Mutating a minibinder against the chemotaxis protein CheD

The target, CheD from an unclassified Methylocaldum: MRCIAVSPPGFQEIHLRPGDFYFGQGAVRLVTLLGSCVAVILWHPRLCLGGMCHYMLPARGHGRASEPDGRYADEAMELFRREILRAGAPSSEYRARLFGGGNMFSNRSVPAVLNVSARNVEAARNLANRLGSRIDEAHLGGVGYRKLAFELWSGETRLEHRQELIEFSTARRKNESR

The starting binder, 68 residues long: MTAEEKKQDRIELLSDQAEIYATTTEEYGEFARETGDDGDREAHQFWEKGYLKLLIAALEELAKVIAQ

The two are predicted to dock like this:
Amino acid sequence: MRCIAVSPPGFQEIHLRPGDFYFGQGAVRLVTLLGSCVAVILWHPRLCLGGMCHYMLPARGHGRASEPDGRYADEAMELFRREILRAGAPSSEYRARLFGGGNMFSNRSVPAVLNVSARNVEAARNLANRLGSRIDEAHLGGVGYRKLAFELWSGETRLEHRQELIEFSTARRKNESR
Amino acid sequence: MTAEEKKQDRIELLSDQAEIYATTTEEYGEFARETGDDGDREAHQFWEKGYLKLLIAALEELAKVIAQ
């Protein structure tokens, strides 16, 4: 199957929320909104298939689940491994793209254990590394949120990074004392 | 940029921020439930409550802008 550059008529648009996972090919566009969460895309450029996860945490702390839950990066990796195995090509032939992990406001002093964004960014790199997929693109961290679109027919991504946010008085800012 | 275009951009931005604050509230809540340390749990719950207040504020502002 060859990748299609032109948008297919009547393609389906699927919004991925935290924990959602999609893997496939054809006339589908995946869209997602990323604050501190991270999306990982895996794309096979010759088979023209791949997928996206949207995880919110690196791993469960306690307990076990009978089925992988895409809300956790390590379990999203398992979902990818199952689909890649079913598709028949090794994970090293997929290219990885990593997006998200933004901060929604400036905090001067957040210990690493409390920094959700930083923990999710590190998990994304670990996921790609453990699958052996080369990272083609990464747009991680910083201030603001991201809107991401991924076309399963072409393998193209589109990214918008909104850094100028509306502020609310429930959290006072004292930028002059800095 | 017209007044209507500015209103629609503000609605989009508030909607996006509200969705993200809801997600971030859930993230801190899950971290609080996953930790075995009382200090870590309390710190994560503090941030959870902070983001929940931001979600509420964003939704209230969004409602005002839509009603204009």

The binder set two helices against a CheD surface of strands and loops. The site included the hydrophobic Leu33, Met56, Met104, Phe105, Tyr145 and Phe168, along with charged residues such as Arg71, Lys147 and Arg162. All structures and binding effects here were predicted, and none was measured. Each mutant was compared with the baseline, the best design up to that point.

The first mutant was Thr23Ile/Glu27Gln, in helix 1. Thr23 had rested on CheD's Pro18, while Glu27 hydrogen-bonded to the target's Ser36 and lay against Met56. The pair was expected to hurt and was dropped. Ile23 stayed on Pro18, and Gln27 added contacts with CheD's Met56 backbone and Leu57, but farther along the helix the binder lost its bonds to Arg162 and the Ile166 backbone. Local gains apparently did not cover the distant losses.

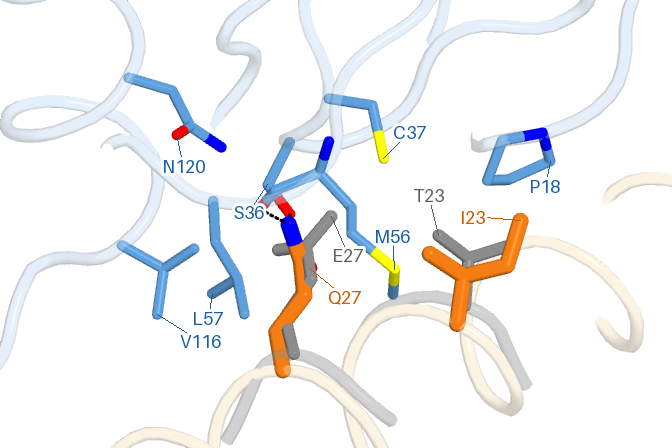
Thr23Ile/Glu27Gln near CheD's Pro18, Ser36 and Met56, with old side chains in gray, new ones in orange and target residues in blue. Throughout, dashed lines are the polar contacts of just the one model drawn; the text counts only contacts that most of the models share.

Thr23Ile was then tried alone, at the same spot against Pro18. The model saw little difference, and the baseline stood. Isoleucine touched the same proline, suggesting that the earlier penalty came from Glu27Gln, by itself or in combination.

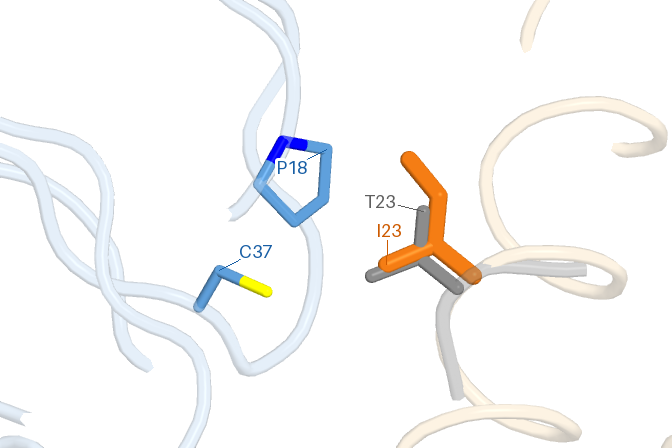
Thr23Ile beside the target's Pro18 and Cys37.

Tyr21Ile replaced a helix 1 ring that lay against CheD's Met104 and Phe168. By the model, this mutant was less likely to bind. Ile21 touched Phe105 instead of either old partner, so a short, branched side chain probably could not fill the ring's place. Tyrosine stayed.

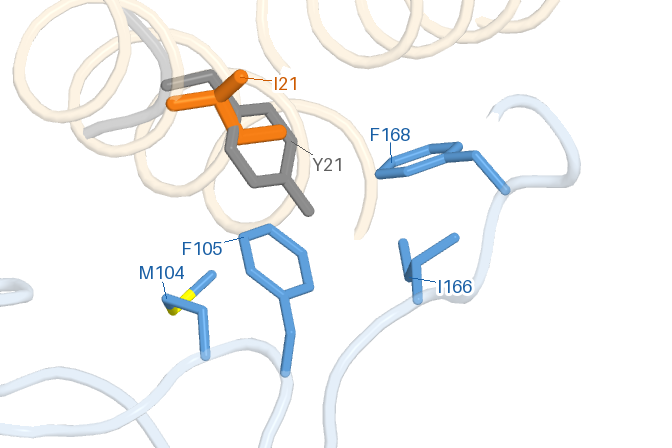
Tyr21Ile among the target's Met104, Phe105 and Phe168.

Asp9Arg reversed the charge of an early helix 1 residue that formed a salt bridge with CheD's Arg162. Predicted binding hardly moved, and the mutation was not kept. Although two arginines now sat close together, the binder's Glu12 and Asp16 took over pairing with Arg162, which may have cushioned the change.

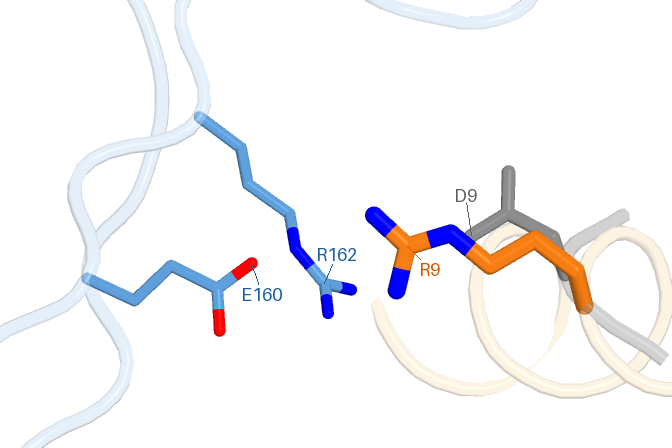
Asp9Arg near the target's Glu160 and Arg162.

Gln17Met/Phe46Leu changed both helices. Gln17 had touched CheD's Leu165 and Ile166 and hydrogen-bonded to the latter's backbone, whereas Phe46 had no consistent partner. The combination was expected to help and became the baseline. Met17 gave up the hydrogen bond but settled among the target's Met104, Tyr145, Leu165 and Phe168, while Leu46 made no steady contact. A flexible, nonpolar chain plausibly suited that greasy patch, though the two mutations were not tested separately.

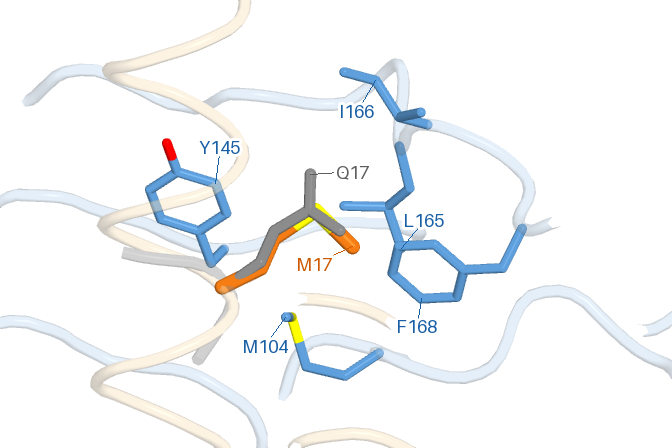
Gln17Met with the target's Met104, Tyr145, Leu165 and Phe168.

Glu12Ser/Ile20Tyr altered two helix 1 residues. Glu12 had paired with CheD's Lys147, close to the like-charged Glu160, and Ile20 had nestled against Leu33, Gly35, Met104 and Tyr145. The model judged this mutant far less likely to bind and could not place it reliably on the target. Tyrosine may have been too bulky, or the lost salt bridge may have mattered. Neither mutation was kept.

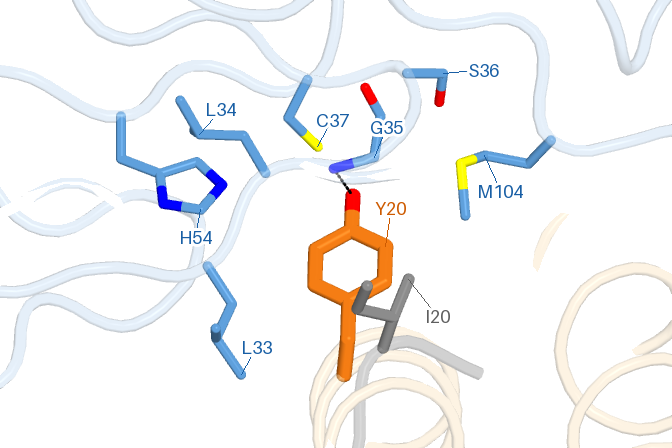
Ile20Tyr near the target's Leu33, Gly35 and Met104.

Trp47Met removed a large helix 2 ring that touched CheD's Leu114. This was expected to hurt, so tryptophan remained. The binder adopted a different pose, with Met47 against the target's Leu33, Gly35, Met104 and Tyr145, where Ile20 had been. The ring may have helped hold the original orientation.

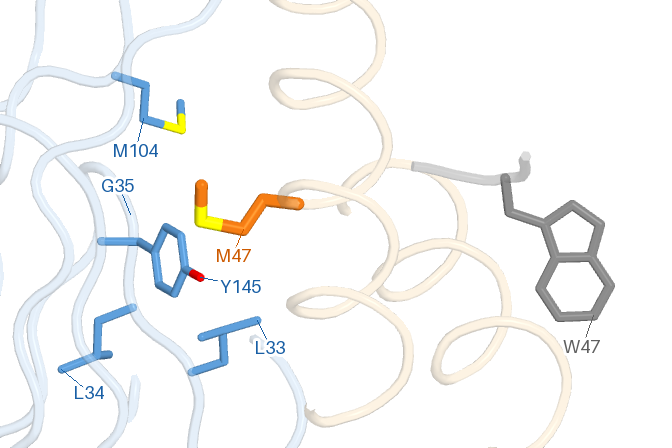
Trp47Met near the target's Leu33, Gly35, Met104 and Tyr145, with the old binder laid onto the new pose.

Met17Val shortened the side chain lying among CheD's Met104, Tyr145, Leu165 and Phe168. Binding became less likely, by the model, and methionine was retained. Val17 reached only Tyr145, and the binder's Leu14 came away from Ile166. The position seemed to need length as well as a nonpolar surface.

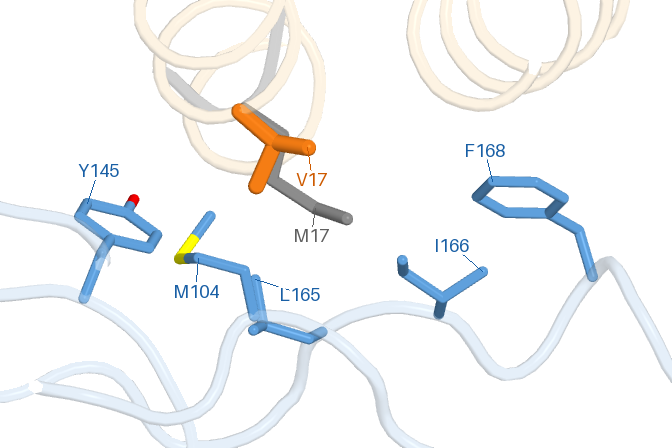
Met17Val with the target's Met104, Tyr145, Leu165 and Phe168.

Gly50Leu added a side chain at a helix 2 position with no regular target contact. The model made this mutant more likely to bind, and it became the baseline. Leu50 leaned on CheD's Phe105, as did the binder's Trp47, although some helix 1 contacts with Met104 and Arg71 disappeared. Leucine probably filled a gap beside the phenylalanine, and it also favors a helix more than glycine does.

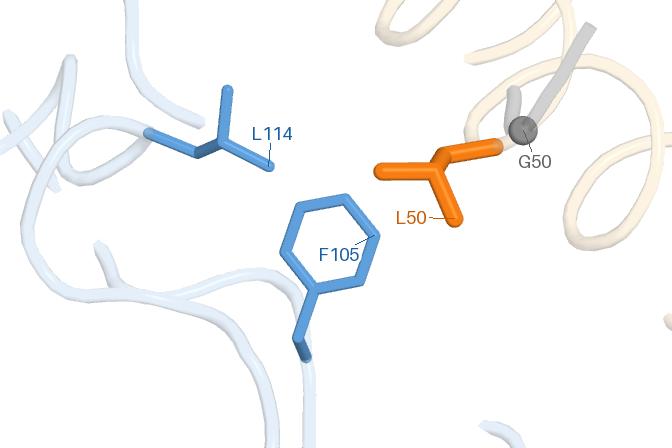
Gly50Leu beside the target's Phe105 and Leu114.

In Asp40Glu/Tyr51Arg, both mutations fell in helix 2. Asp40 had hydrogen-bonded to CheD's His62, and Tyr51 to Ser36 while also touching Phe105. Together they were expected to hurt, and they were discarded. The pose shifted, Glu40 had no steady partner, and Arg51 kept only the Phe105 contact. Either missing hydrogen bond could have contributed.

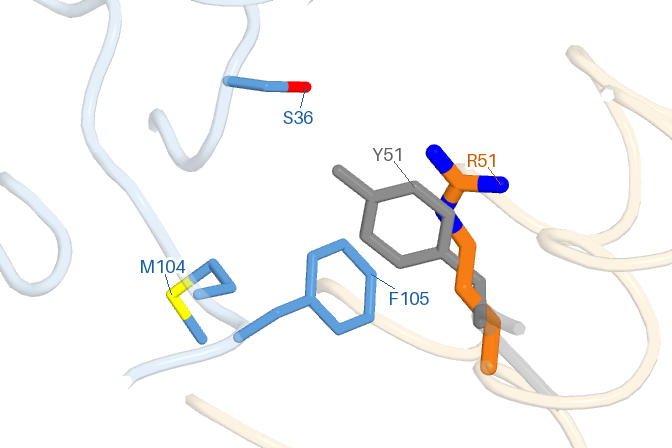
Tyr51Arg near the target's Ser36, Met104 and Phe105.

Tyr21Phe took the hydroxyl off the ring resting on CheD's Met104. This was expected to help and was carried into the baseline. Phe21 still lay on Met104, while the binder's Met17 traded Leu165 for Glu164. The contacts offered little explanation, but the hydroxyl had lost a hydrogen-bonding opportunity if it was the group that once bound the Met104 backbone, and a plain ring may have been easier to bury.

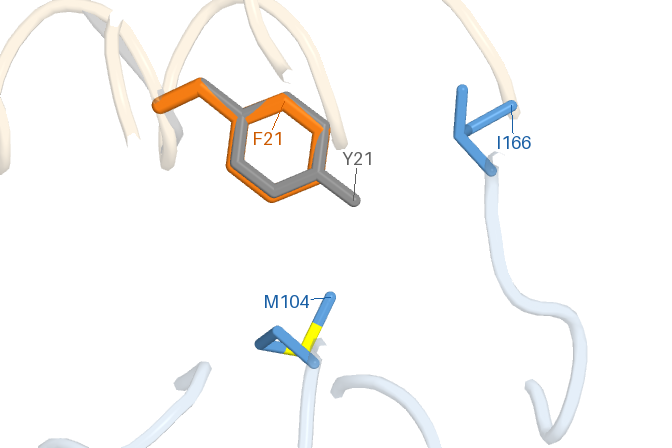
Tyr21Phe with the target's Met104 and Ile166.

Phe31Leu/Trp47Arg replaced a ring on each helix. Phe31 had sat among CheD's Met56, Leu57, Arg71 and Tyr72, and Trp47 now lay against Phe105, Val110, Leu114 and Val116. The mutant was about as likely to bind as the baseline, by the model, and was not adopted. Leu31 kept Arg71 and Tyr72. Arg47 touched Leu114 and Val116 and hydrogen-bonded to the backbone of Val113 and Leu114, despite approaching the target's Arg119. Those bonds may have offset the lost packing.

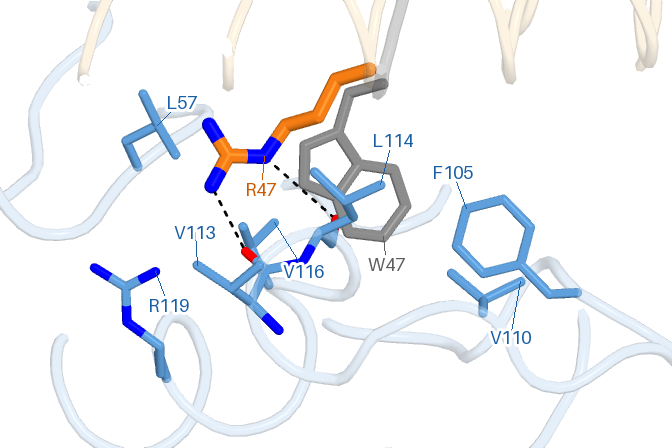
Trp47Arg with the target's Val113, Leu114, Val116 and Arg119.

Phe31Tyr added a hydroxyl to the ring between CheD's Met56, Leu57, Arg71 and Tyr72. It was expected to hurt badly, so phenylalanine stayed. Tyr31 held on to Tyr72 alone, and the binder's Asp40 lost its bond to His62. Since leucine had been tolerated in the double mutant, the likely trouble was extra length or polarity in a snug space.

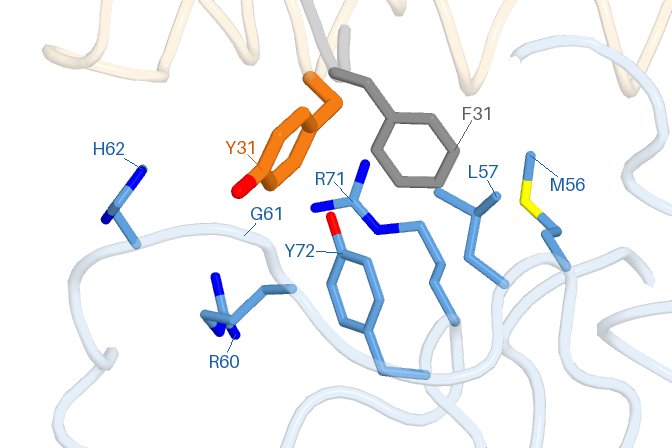
Phe31Tyr among the target's Met56, Leu57, Arg71 and Tyr72.

Leu54Pro changed a helix 2 residue that touched CheD's Phe105 and Phe168. By the model, binding was much less likely, and the mutation was dropped. Pro54 reached only Phe105. Proline lacks the backbone hydrogen that a helix relies on, so it probably distorted helix 2 as well as removing packing.

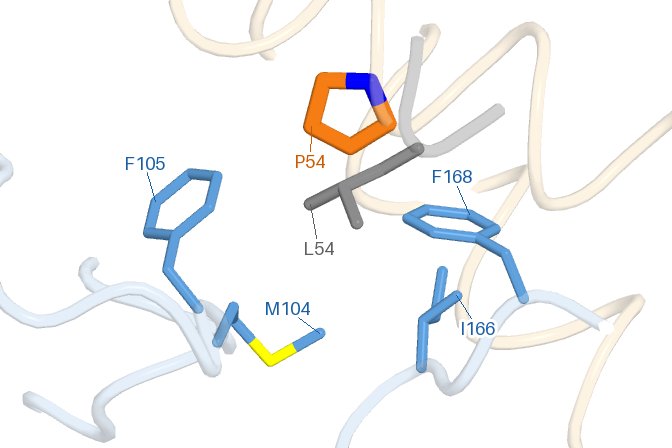
Leu54Pro near the target's Phe105 and Phe168.

Ile20Val/Phe21Trp shrank one helix 1 residue and enlarged its neighbor. Ile20 had touched CheD's Leu33 and Tyr145, and Phe21 had touched Met104. The pair was expected to do serious harm and was not kept. Val20 added the target's Gly35 and Met104, and Trp21 added Phe168, but the pose shifted and the salt bridge from the binder's Arg10 to Glu164 broke. Tryptophan may have pushed the helix out of place, though valine could share the blame.

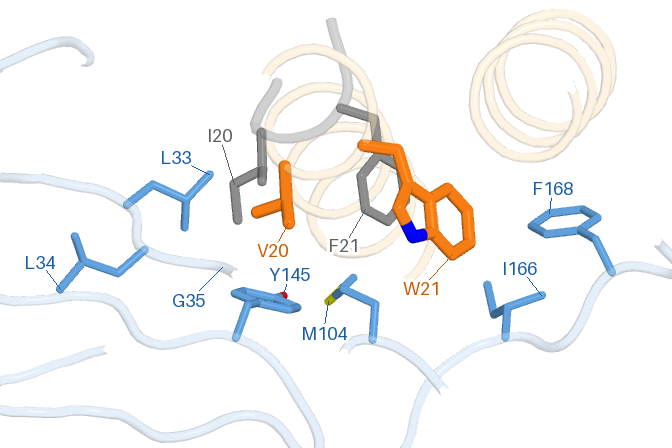
Ile20Val/Phe21Trp with the target's Leu33, Met104, Tyr145 and Phe168.

Leu13Met swapped a helix 1 residue lying along CheD's Arg162 and Glu164. The predicted effect was negligible, and the baseline stood. Met13 kept both partners and also reached Tyr145, suggesting that either nonpolar chain fit.

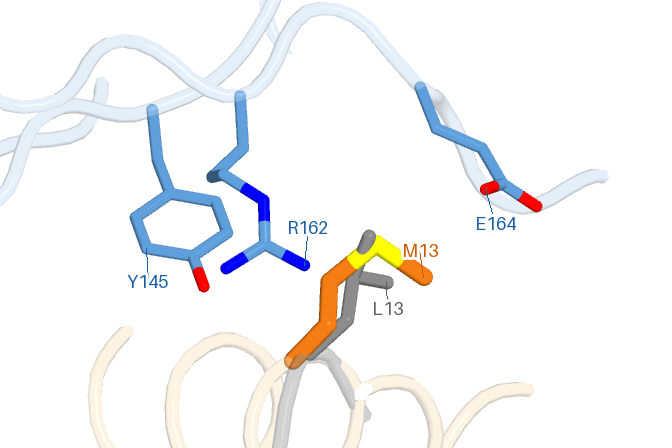
Leu13Met near the target's Tyr145, Arg162 and Glu164.

Trp47Tyr put a smaller ring where tryptophan met CheD's Phe105, Val110, Leu114 and Val116. It was expected neither to help nor to hurt, so tryptophan stayed. Tyr47 kept these partners and hydrogen-bonded to the Leu114 backbone, while the binder's Asp40 let go of His62. Tyrosine seemed to cover the patch adequately.

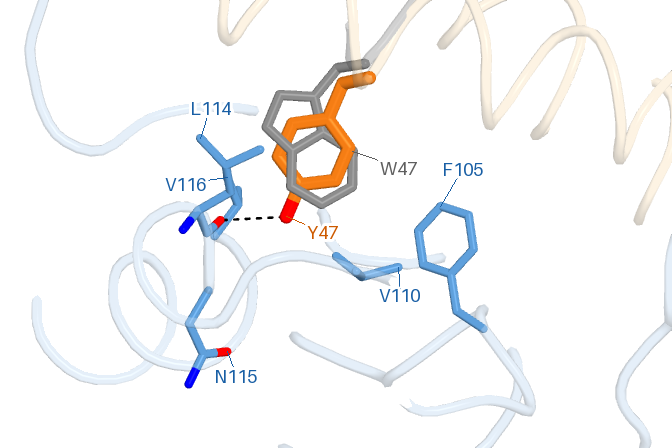
Trp47Tyr with the target's Phe105, Val110, Leu114 and Val116.

The best design overall carried Gln17Met/Tyr21Phe/Phe46Leu/Gly50Leu. It had a confidently modelled interface and was, by the model, far more likely to bind than the starting binder.

Its sequence: MTAEEKKQDRIELLSDMAEIFATTTEEYGEFARETGDDGDREAHQLWEKLYLKLLIAALEELAKVIAQ

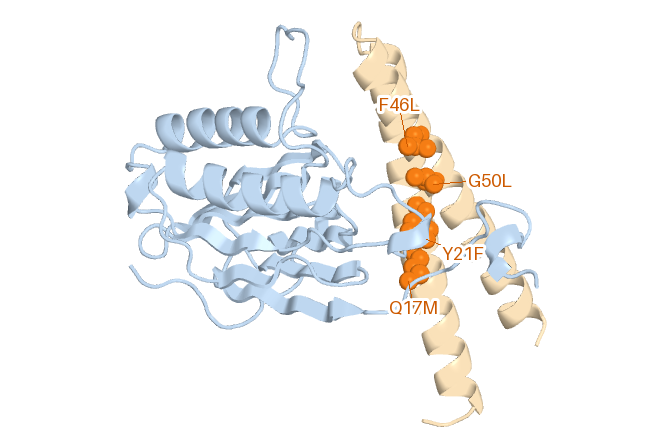
The final complex, with CheD in pale blue, the binder in pale orange and the mutated side chains as orange spheres.

The predictions favored well-fitted nonpolar side chains on both helices. On helix 1, that meant a long, flexible methionine at 17 near CheD's Tyr145, phenylalanine at 21 on Met104, and a hydroxyl-free residue at 31 beside Arg71 and Tyr72. Ile20 lay on the target's Leu33 and Tyr145, and both mutants that altered it fared much worse, though each carried a second mutation. On helix 2, leucines at 50 and 54 covered CheD's Phe105, and position 47 accepted tryptophan, tyrosine or, alongside Phe31Leu, arginine, all large side chains that could reach Leu114 and Val116.

Among the binder's polar residues, the predictions supported keeping Glu27, which ended up paired with CheD's Arg71, and more tentatively Glu12, Asp40 and Tyr51, which met Lys147, His62 and Ser36. Positions 9, 13 and 23 tolerated the substitutions tried. The model disfavored short, branched residues at 17 and 21, tyrosine at 31, methionine at 47 and proline within helix 2, and it did not reliably reward new contacts when they came with a shifted pose.